# Side-chain replacements in a minibinder against a LysM domain-containing protein

The target was a LysM domain-containing protein from Pseudomonadota.

Target sequence: MSSASDSDTTASSGSTGPALISRYIVQSGDHLWGISGQAQVYGDSYQWPLLYKRNRDNIYDPDLIYPGQALHIDREASEQQIQLAIDHAKTRGAWALGVIEKSDIEYLNKALD

Starting binder sequence: MVEIISIEKNKEFVEVLLKAPIKDDKSGKLKERYNVGVVFRDKGKIRVQVFPLLYPGVDPNNIELINKAKRVFKKDLAKKAEELLQ

Predicted structure:
Amino acid sequence: MSSASDSDTTASSGSTGPALISRYIVQSGDHLWGISGQAQVYGDSYQWPLLYKRNRDNIYDPDLIYPGQALHIDREASEQQIQLAIDHAKTRGAWALGVIEKSDIEYLNKALD
Amino acid sequence: MVEIISIEKNKEFVEVLLKAPIKDDKSGKLKERYNVGVVFRDKGKIRVQVFPLLYPGVDPNNIELINKAKRVFKKDLAKKAEELLQ
Repeated sequence: MSSASDSDTTASSGSTGPALISRYIVQSGDHLWGISGQAQVYGDSYQWPLLYKRNRDNIYDPDLIYPGQALHIDREASEQQIQLAIDHAKTRGAWALGVIEKSDIEYLNKALD
Repeated sequence: MVEIISIEKNKEFVEVLLKAPIKDDKSGKLKERYNVGVVFRDKGKIRVQVFPLLYPGVDPNNIELINKAKRVFKKDLAKKAEELLQ
């Protein structure tokens, strides 16, 4: 128990802010917007499409995620991929209700090139 | 009737917790449902998004009820969006 902080003496003990994580377990009441906004994730809710893209194998509708679902957090997205995600997050919300939006599919196609 | 339970604002968007009784067509009963709503402006346009909240007591396989609630919340939030952005 006592040495957990010592095992983390590498980078995390020398940095300001919380340690970044590479995986997130969806909690009750979570949504991608909120998860993306967490400091240990991206610290920017507009980057939520990166979570959708990385986890497309188990996210059918990015508006619908389930408690207990494990999400991988992409730490290798280029600046262009990050900007594509932000642009999608900002332009998406005018589209269809409750179904897979064509814009989500188009984003994935562009982002997976 | 949709209620806004809480409002969180920052420089980039407004986030709201939405609550409403939604009739479950399978059981015929009213079920309380929650979504988080997000409202923001982008290039002069008001954008509205809603995210279903899944928690104990919500049947995650009742996709029809979840989607029905989402449609109700999005439509209602769209009506309130400009006021929320004031």

All structures and outcomes described here were predicted computationally, and none was measured.

## 1. V38K and F51Y

Introduced into the starting binder, the first template, V38K and F51Y were predicted to diminish binding greatly. In the template, V38 and F51 lay on adjacent strands against target W33, and F51 also met target H31 and D63. The variant could not be placed reliably. A charge in this aromatic patch may have been costly, although the two effects were not separated.

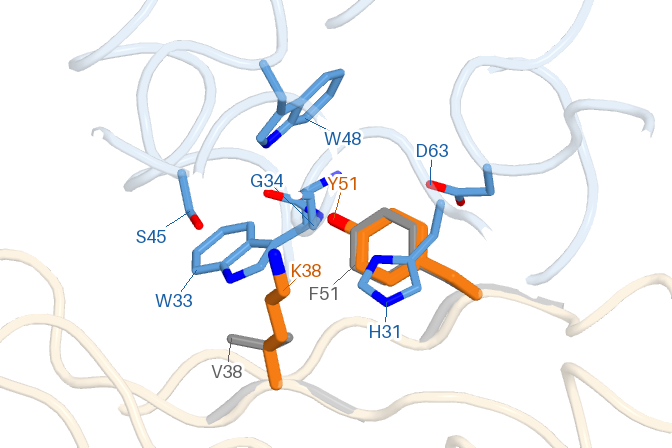
V38K and F51Y overlaid on the template pose near target H31, W33 and D63, with old side chains gray, new ones orange and target residues blue. These views use one predicted model apiece and draw its polar contacts as dashes; the text counts only contacts that most of the models share.

## 2. Q49N and Y55I

The design carrying Q49N and Y55I ranked better and became the template. On strand 4, Q49 had hydrogen-bonded to the backbone of target A89, whereas the shorter asparagine bonded to target R92. Loop position 55 only grazed target S28 with either side chain. Binder E15 gained a hydrogen bond to target H31, and binder L54 lost its backbone bond to target G29. Neither replacement could be credited alone.

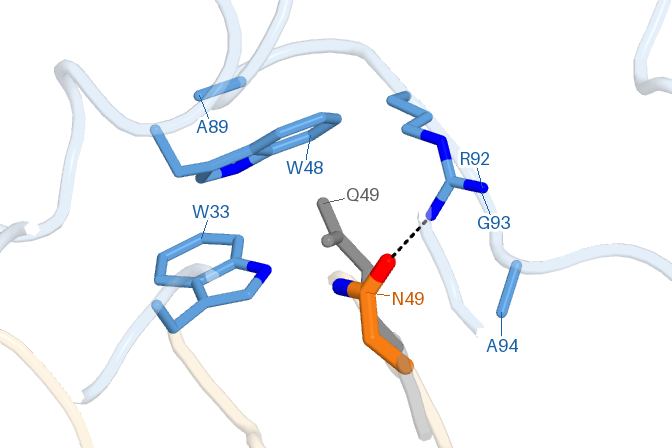
Q49N with target W33, A89 and R92.

## 3. N67Y

N67Y was predicted to boost binding and was carried forward. On helix 1, N67 had made no persistent contact. The tyrosine hydrogen-bonded to target D61 and rested against target L64, suggesting that its longer reach let it serve a polar and a nonpolar partner at once.

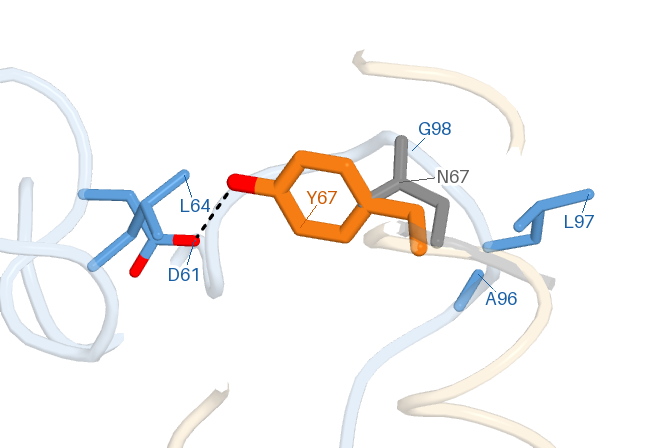
N67Y with target D61 and L64.

## 4. F13Y and I63K

F13Y and I63K left the ranking about the same and were not adopted. On strand 2, Y13 kept the phenylalanine's contacts with target W33 and Y46, though not S45. Helix position 63 remained at the fringe of target Y66. Keeping an aromatic ring at 13 probably preserved the main packing.

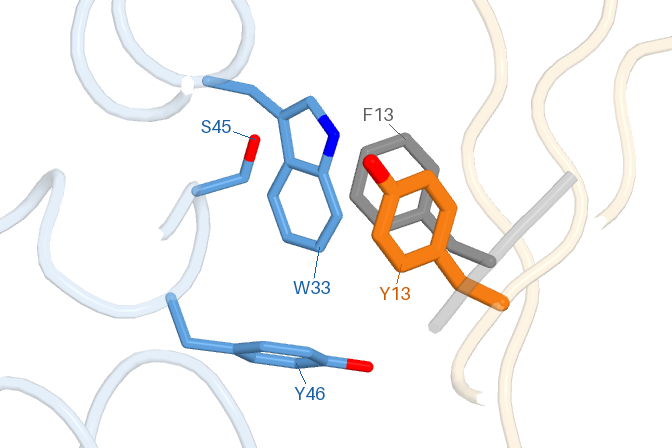
F13Y with target W33, S45 and Y46.

## 5. E12N and F51P

For E12N with F51P, the predicted effect was strongly negative. Loop residue E12 had lain against target Y46 and bonded to it through the binder backbone, while F51 had covered target H31, W33 and D63. No dependable complex emerged. Proline lacks both an aromatic ring and a backbone NH, so it may have disturbed strand 4 as well as the interface.

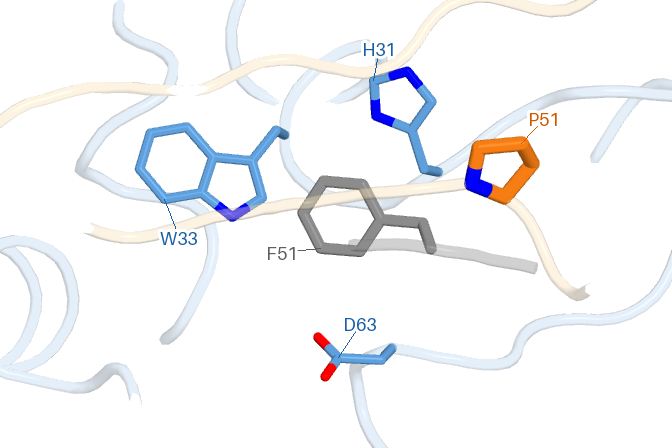
F51P overlaid on the template pose near target H31, W33 and D63.

## 6. R71Y

R71Y was predicted to be tolerated, without a gain, and the template was kept. R71 on helix 1 had lacked a stable partner, whereas tyrosine lay against target W95 and L97. This added nonpolar contact looked favorable and did not explain the neutral result.

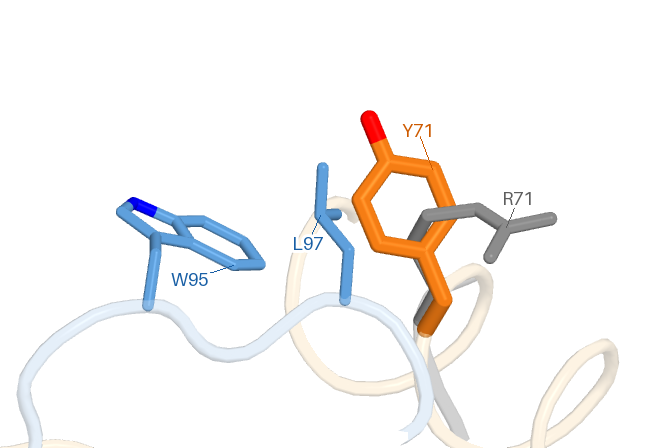
R71Y with target W95 and L97.

## 7. V36F and F51N

Combining V36F with F51N gave a design that ranked far worse. Both original residues had touched target H31, with F51 extending to target W33 and D63, and the variant had no reliable binding mode. A bulky ring at 36 may have crowded the site, or the small polar asparagine may have left it poorly covered.

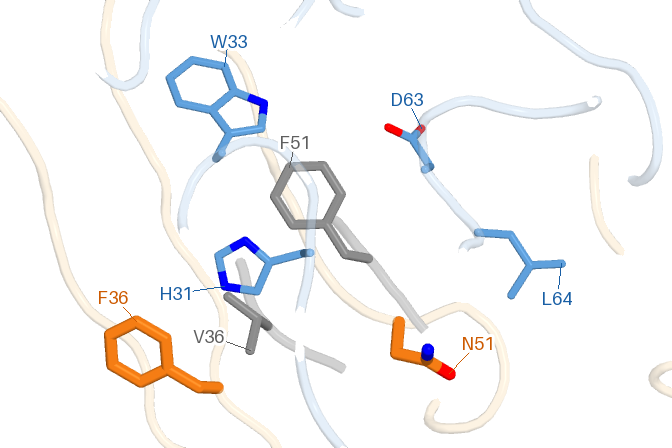
V36F and F51N overlaid on the template pose near target H31, W33 and D63.

## 8. L54A and K70Y

Together, L54A and K70Y were predicted to be highly damaging. Y70 still touched target D63 but could not form the lysine's salt bridge. A54 lost the leucine's contact with target L64, kept Y66 and P67, and gained D30 and I65, with backbone bonds to target G29 and D30. Binder R47 also lost target T91. The new contacts apparently failed to offset those removed.

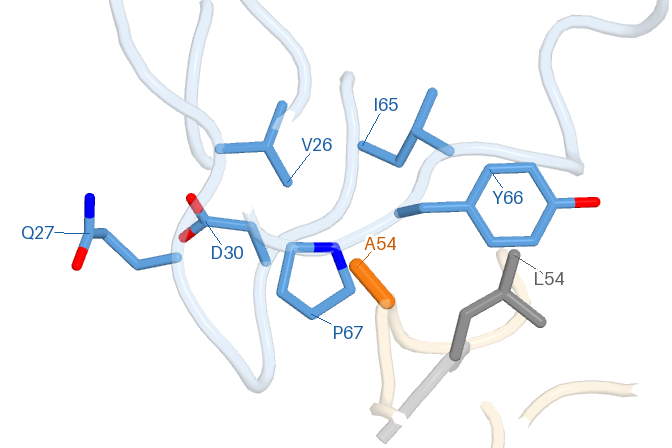
L54A near target D30, I65, Y66 and P67, with the old binder overlaid on the new pose.

## 9. E15H and R47D

E15H and R47D were predicted to diminish binding sharply. E15 had only marginal contact with target H31 in this template, whereas R47 on strand 4 hydrogen-bonded to the backbone of target K90 and T91. The variant's placement was uncertain. Aspartate is short and cannot donate hydrogen bonds to backbone carbonyls, making it the likelier cause.

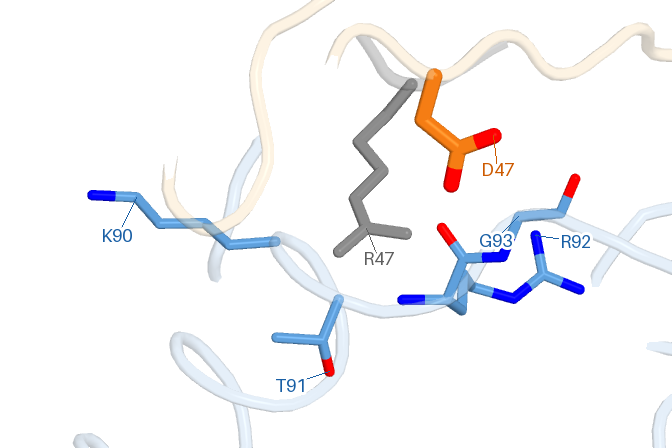
R47D overlaid on the template pose near target K90 and T91.

## 10. E15F and F40Y

With E15F and F40Y, the design ranked far worse. F40 on strand 3 had nestled among target W33, Y46 and K90, while E15 was peripheral, and no trustworthy complex was obtained after replacement. The added hydroxyl may have fitted poorly at 40, but an effect of the large nonpolar F15 could not be excluded.

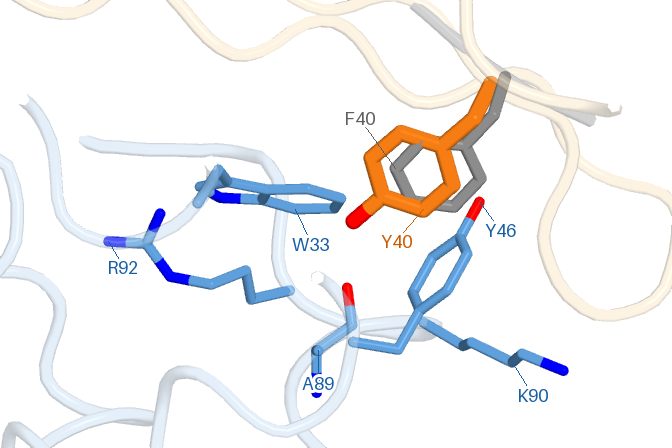
F40Y overlaid on the template pose near target W33, Y46 and K90.

## 11. V50P and K74L

The predicted effect of V50P and K74L was strongly negative. V50 had only brushed target D63, and K74 had been loosely associated with target G93, W95 and E101. The variant could not be positioned with confidence. Such light contacts hardly explained the loss, which might instead reflect proline distorting strand 4 beside binder F51.

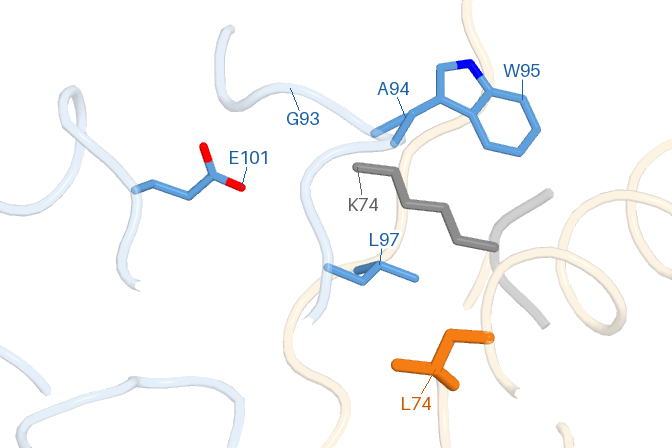
K74L with target G93, W95 and E101.

## 12. N49L and I55P

N49L paired with I55P was predicted to be very damaging. L49 lay against target W33 but gave up the hydrogen bond to target R92, while position 55 stayed peripheral. Binder R47 lost target T91, and binder K70 came near the likewise positive target R92. Position 49 may need a polar group, although proline could also have altered the loop.

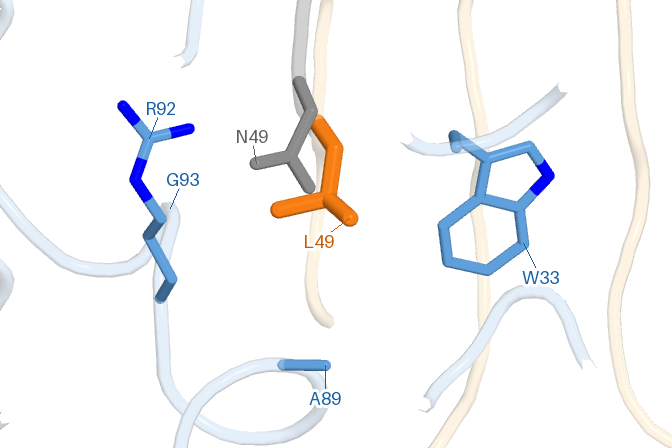
N49L with target W33 and R92.

## 13. E12Y and F40L

The E12Y and F40L design ranked far worse than the template. Y12 left target Y46 for D44, S45 and a bond to the G43 backbone. L40 kept target W33 but no longer reached Y46 or K90. Binder D42 also lost target K90, and binder N49 switched from target R92 to D63. Reduced coverage of target Y46 and K90 was a plausible cause.

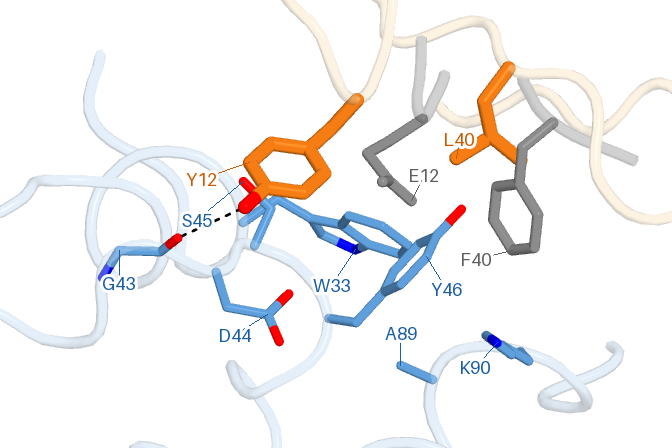
E12Y and F40L with target W33, D44, Y46 and K90.

## 14. F51Y and Y67M

F51Y and Y67M were predicted to be tolerated, with no advantage, and were not kept. Y51 preserved the contacts with target H31, W33 and D63. M67 retained target L64 without the bond to D61, and binder L54 regained its backbone bond to target G29. Tolerance of Y51 here pointed to V38K as the main liability in design 1.

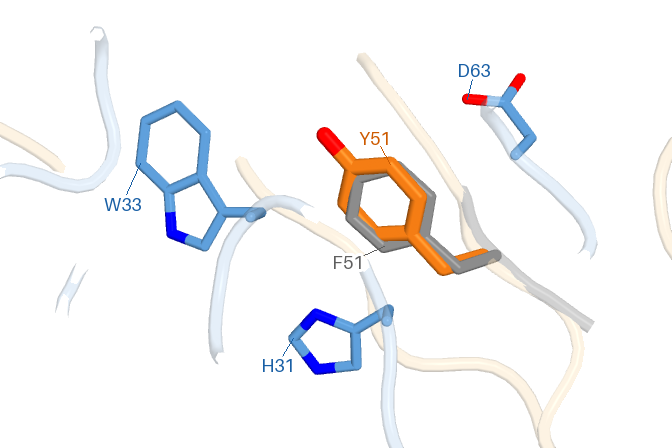
F51Y with target H31, W33 and D63.

## 15. E12R and P56V

E12R with P56V had an essentially neutral predicted effect, leaving the template unchanged. R12 kept the interactions with target Y46 and formed a salt bridge with target D44, but also approached the positive target K90. Attraction and repulsion may have cancelled. Loop position 56 still only skimmed target S28.

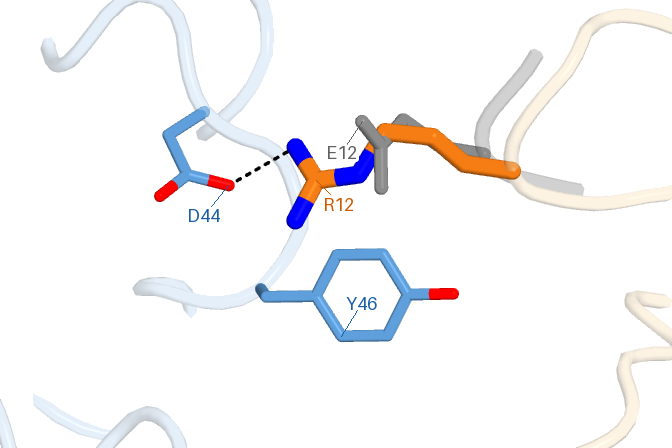
E12R with target D44 and Y46.

## 16. L54I and Y67K

The design with L54I and Y67K ranked about level with the template and was set aside. I54 kept target L64 and P67, lost Y66 and gained a backbone bond to target G29. K67 made no lasting contact. Given the earlier benefit of Y67, changes around position 54 may have compensated for its removal.

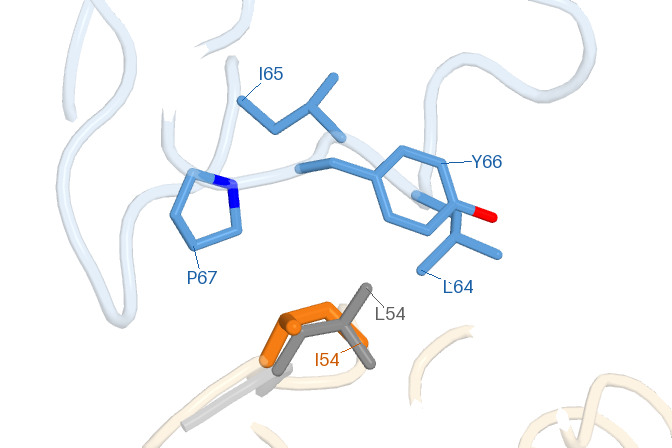
L54I with target L64, Y66 and P67.

## 17. F13Y and Y67N

Little change in binding was predicted for F13Y with Y67N, and neither was retained. Y13 touched only target Y46, and N67 lost target D61 and L64. Binder K70 formed a salt bridge with target D61, perhaps standing in for the tyrosine, but the contacts did not fully explain why reversing N67Y was tolerated.

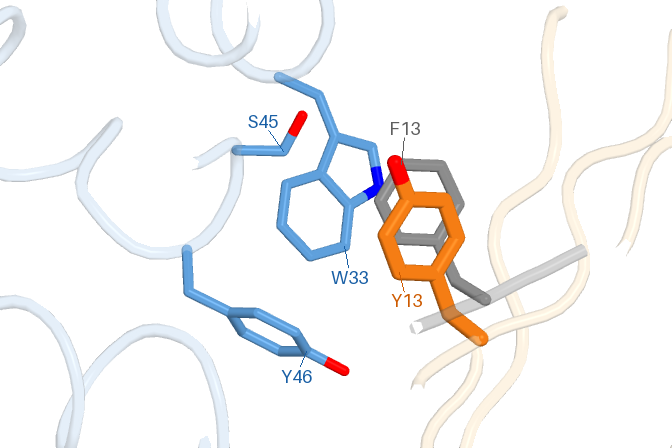
F13Y with target W33, S45 and Y46.

## 18. V36A and D42H

V36A and D42H were predicted to be advantageous, and this design became the template. Both lay on strand 3. A36 largely withdrew from target H31, while H42 lay against target K90 as the aspartate had. Binder R47 lost its bond to that lysine's backbone. These contacts did not explain the gain, and neither replacement was tested alone.

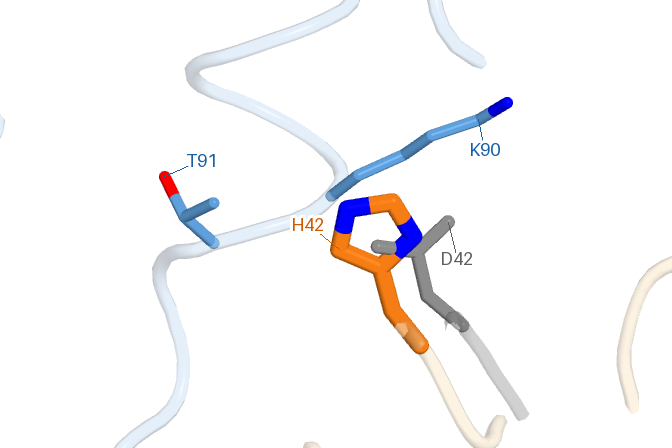
D42H with target K90 and T91.

## 19. A78P

A78P made no appreciable difference to the ranking and was not adopted. On helix 1, proline lost the alanine's contact with target W95, while binder K70 gained a salt bridge with target D61. The lost contact was presumably minor or compensated.

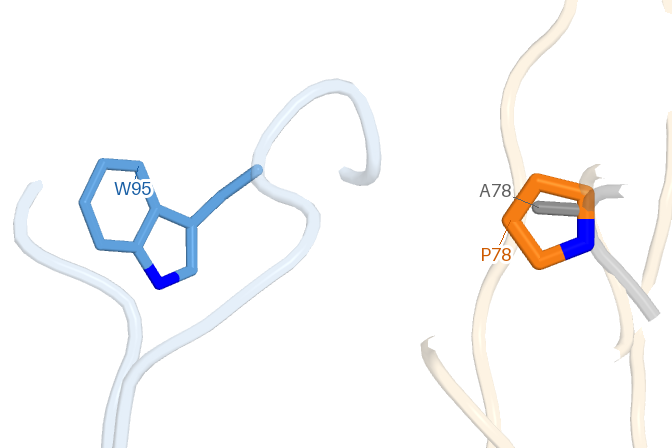
A78P with target W95.

## Final design and interface preferences

Design 18 was the best overall. It carried V36A, D42H, Q49N, Y55I and N67Y, ranked far better than the starting binder and had a confidently predicted interface.

Final binder sequence: MVEIISIEKNKEFVEVLLKAPIKDDKSGKLKERYNAGVVFRHKGKIRVNVFPLLIPGVDPNNIELIYKAKRVFKKDLAKKAEELLQ

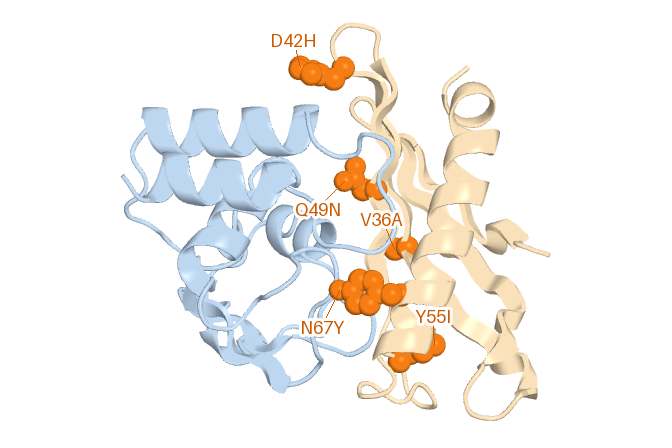
The final complex, with the target pale blue, the binder pale orange and side chains that differ from the start as orange spheres.

The predictions favored a nonpolar, largely aromatic sheet face around target W33 and Y46, formed by binder F13, V38, F40 and F51. Tyrosine was tolerated at 13 and 51, whereas both designs that replaced F40 ranked far worse. Alanine at 36 and histidine at 42 were favored as a pair.

Around this core, the favored binder offered hydrogen bonds from R47 and N49 to target T91 and R92, and a positive K70 to target D63. Leucine or isoleucine at 54 covered target L64 and P67. Tyrosine at 67 helped on its own, reaching target D61 and L64, but was replaceable in some combinations. Further along the helix, the final binder met target W95 and L97, and its K74 paired with target E101. Extra contacts from Y71 or R12 brought no predicted gain.

The predictions argued against a positive charge at 38, an acid at 47, loss of the aromatic ring at 51 and proline within strand 4. They also disfavored designs with a bulky residue at 36, leucine at 49, or alanine at 54 together with loss of K70. Each of these cautions came from paired replacements, so the responsible position remained an inference.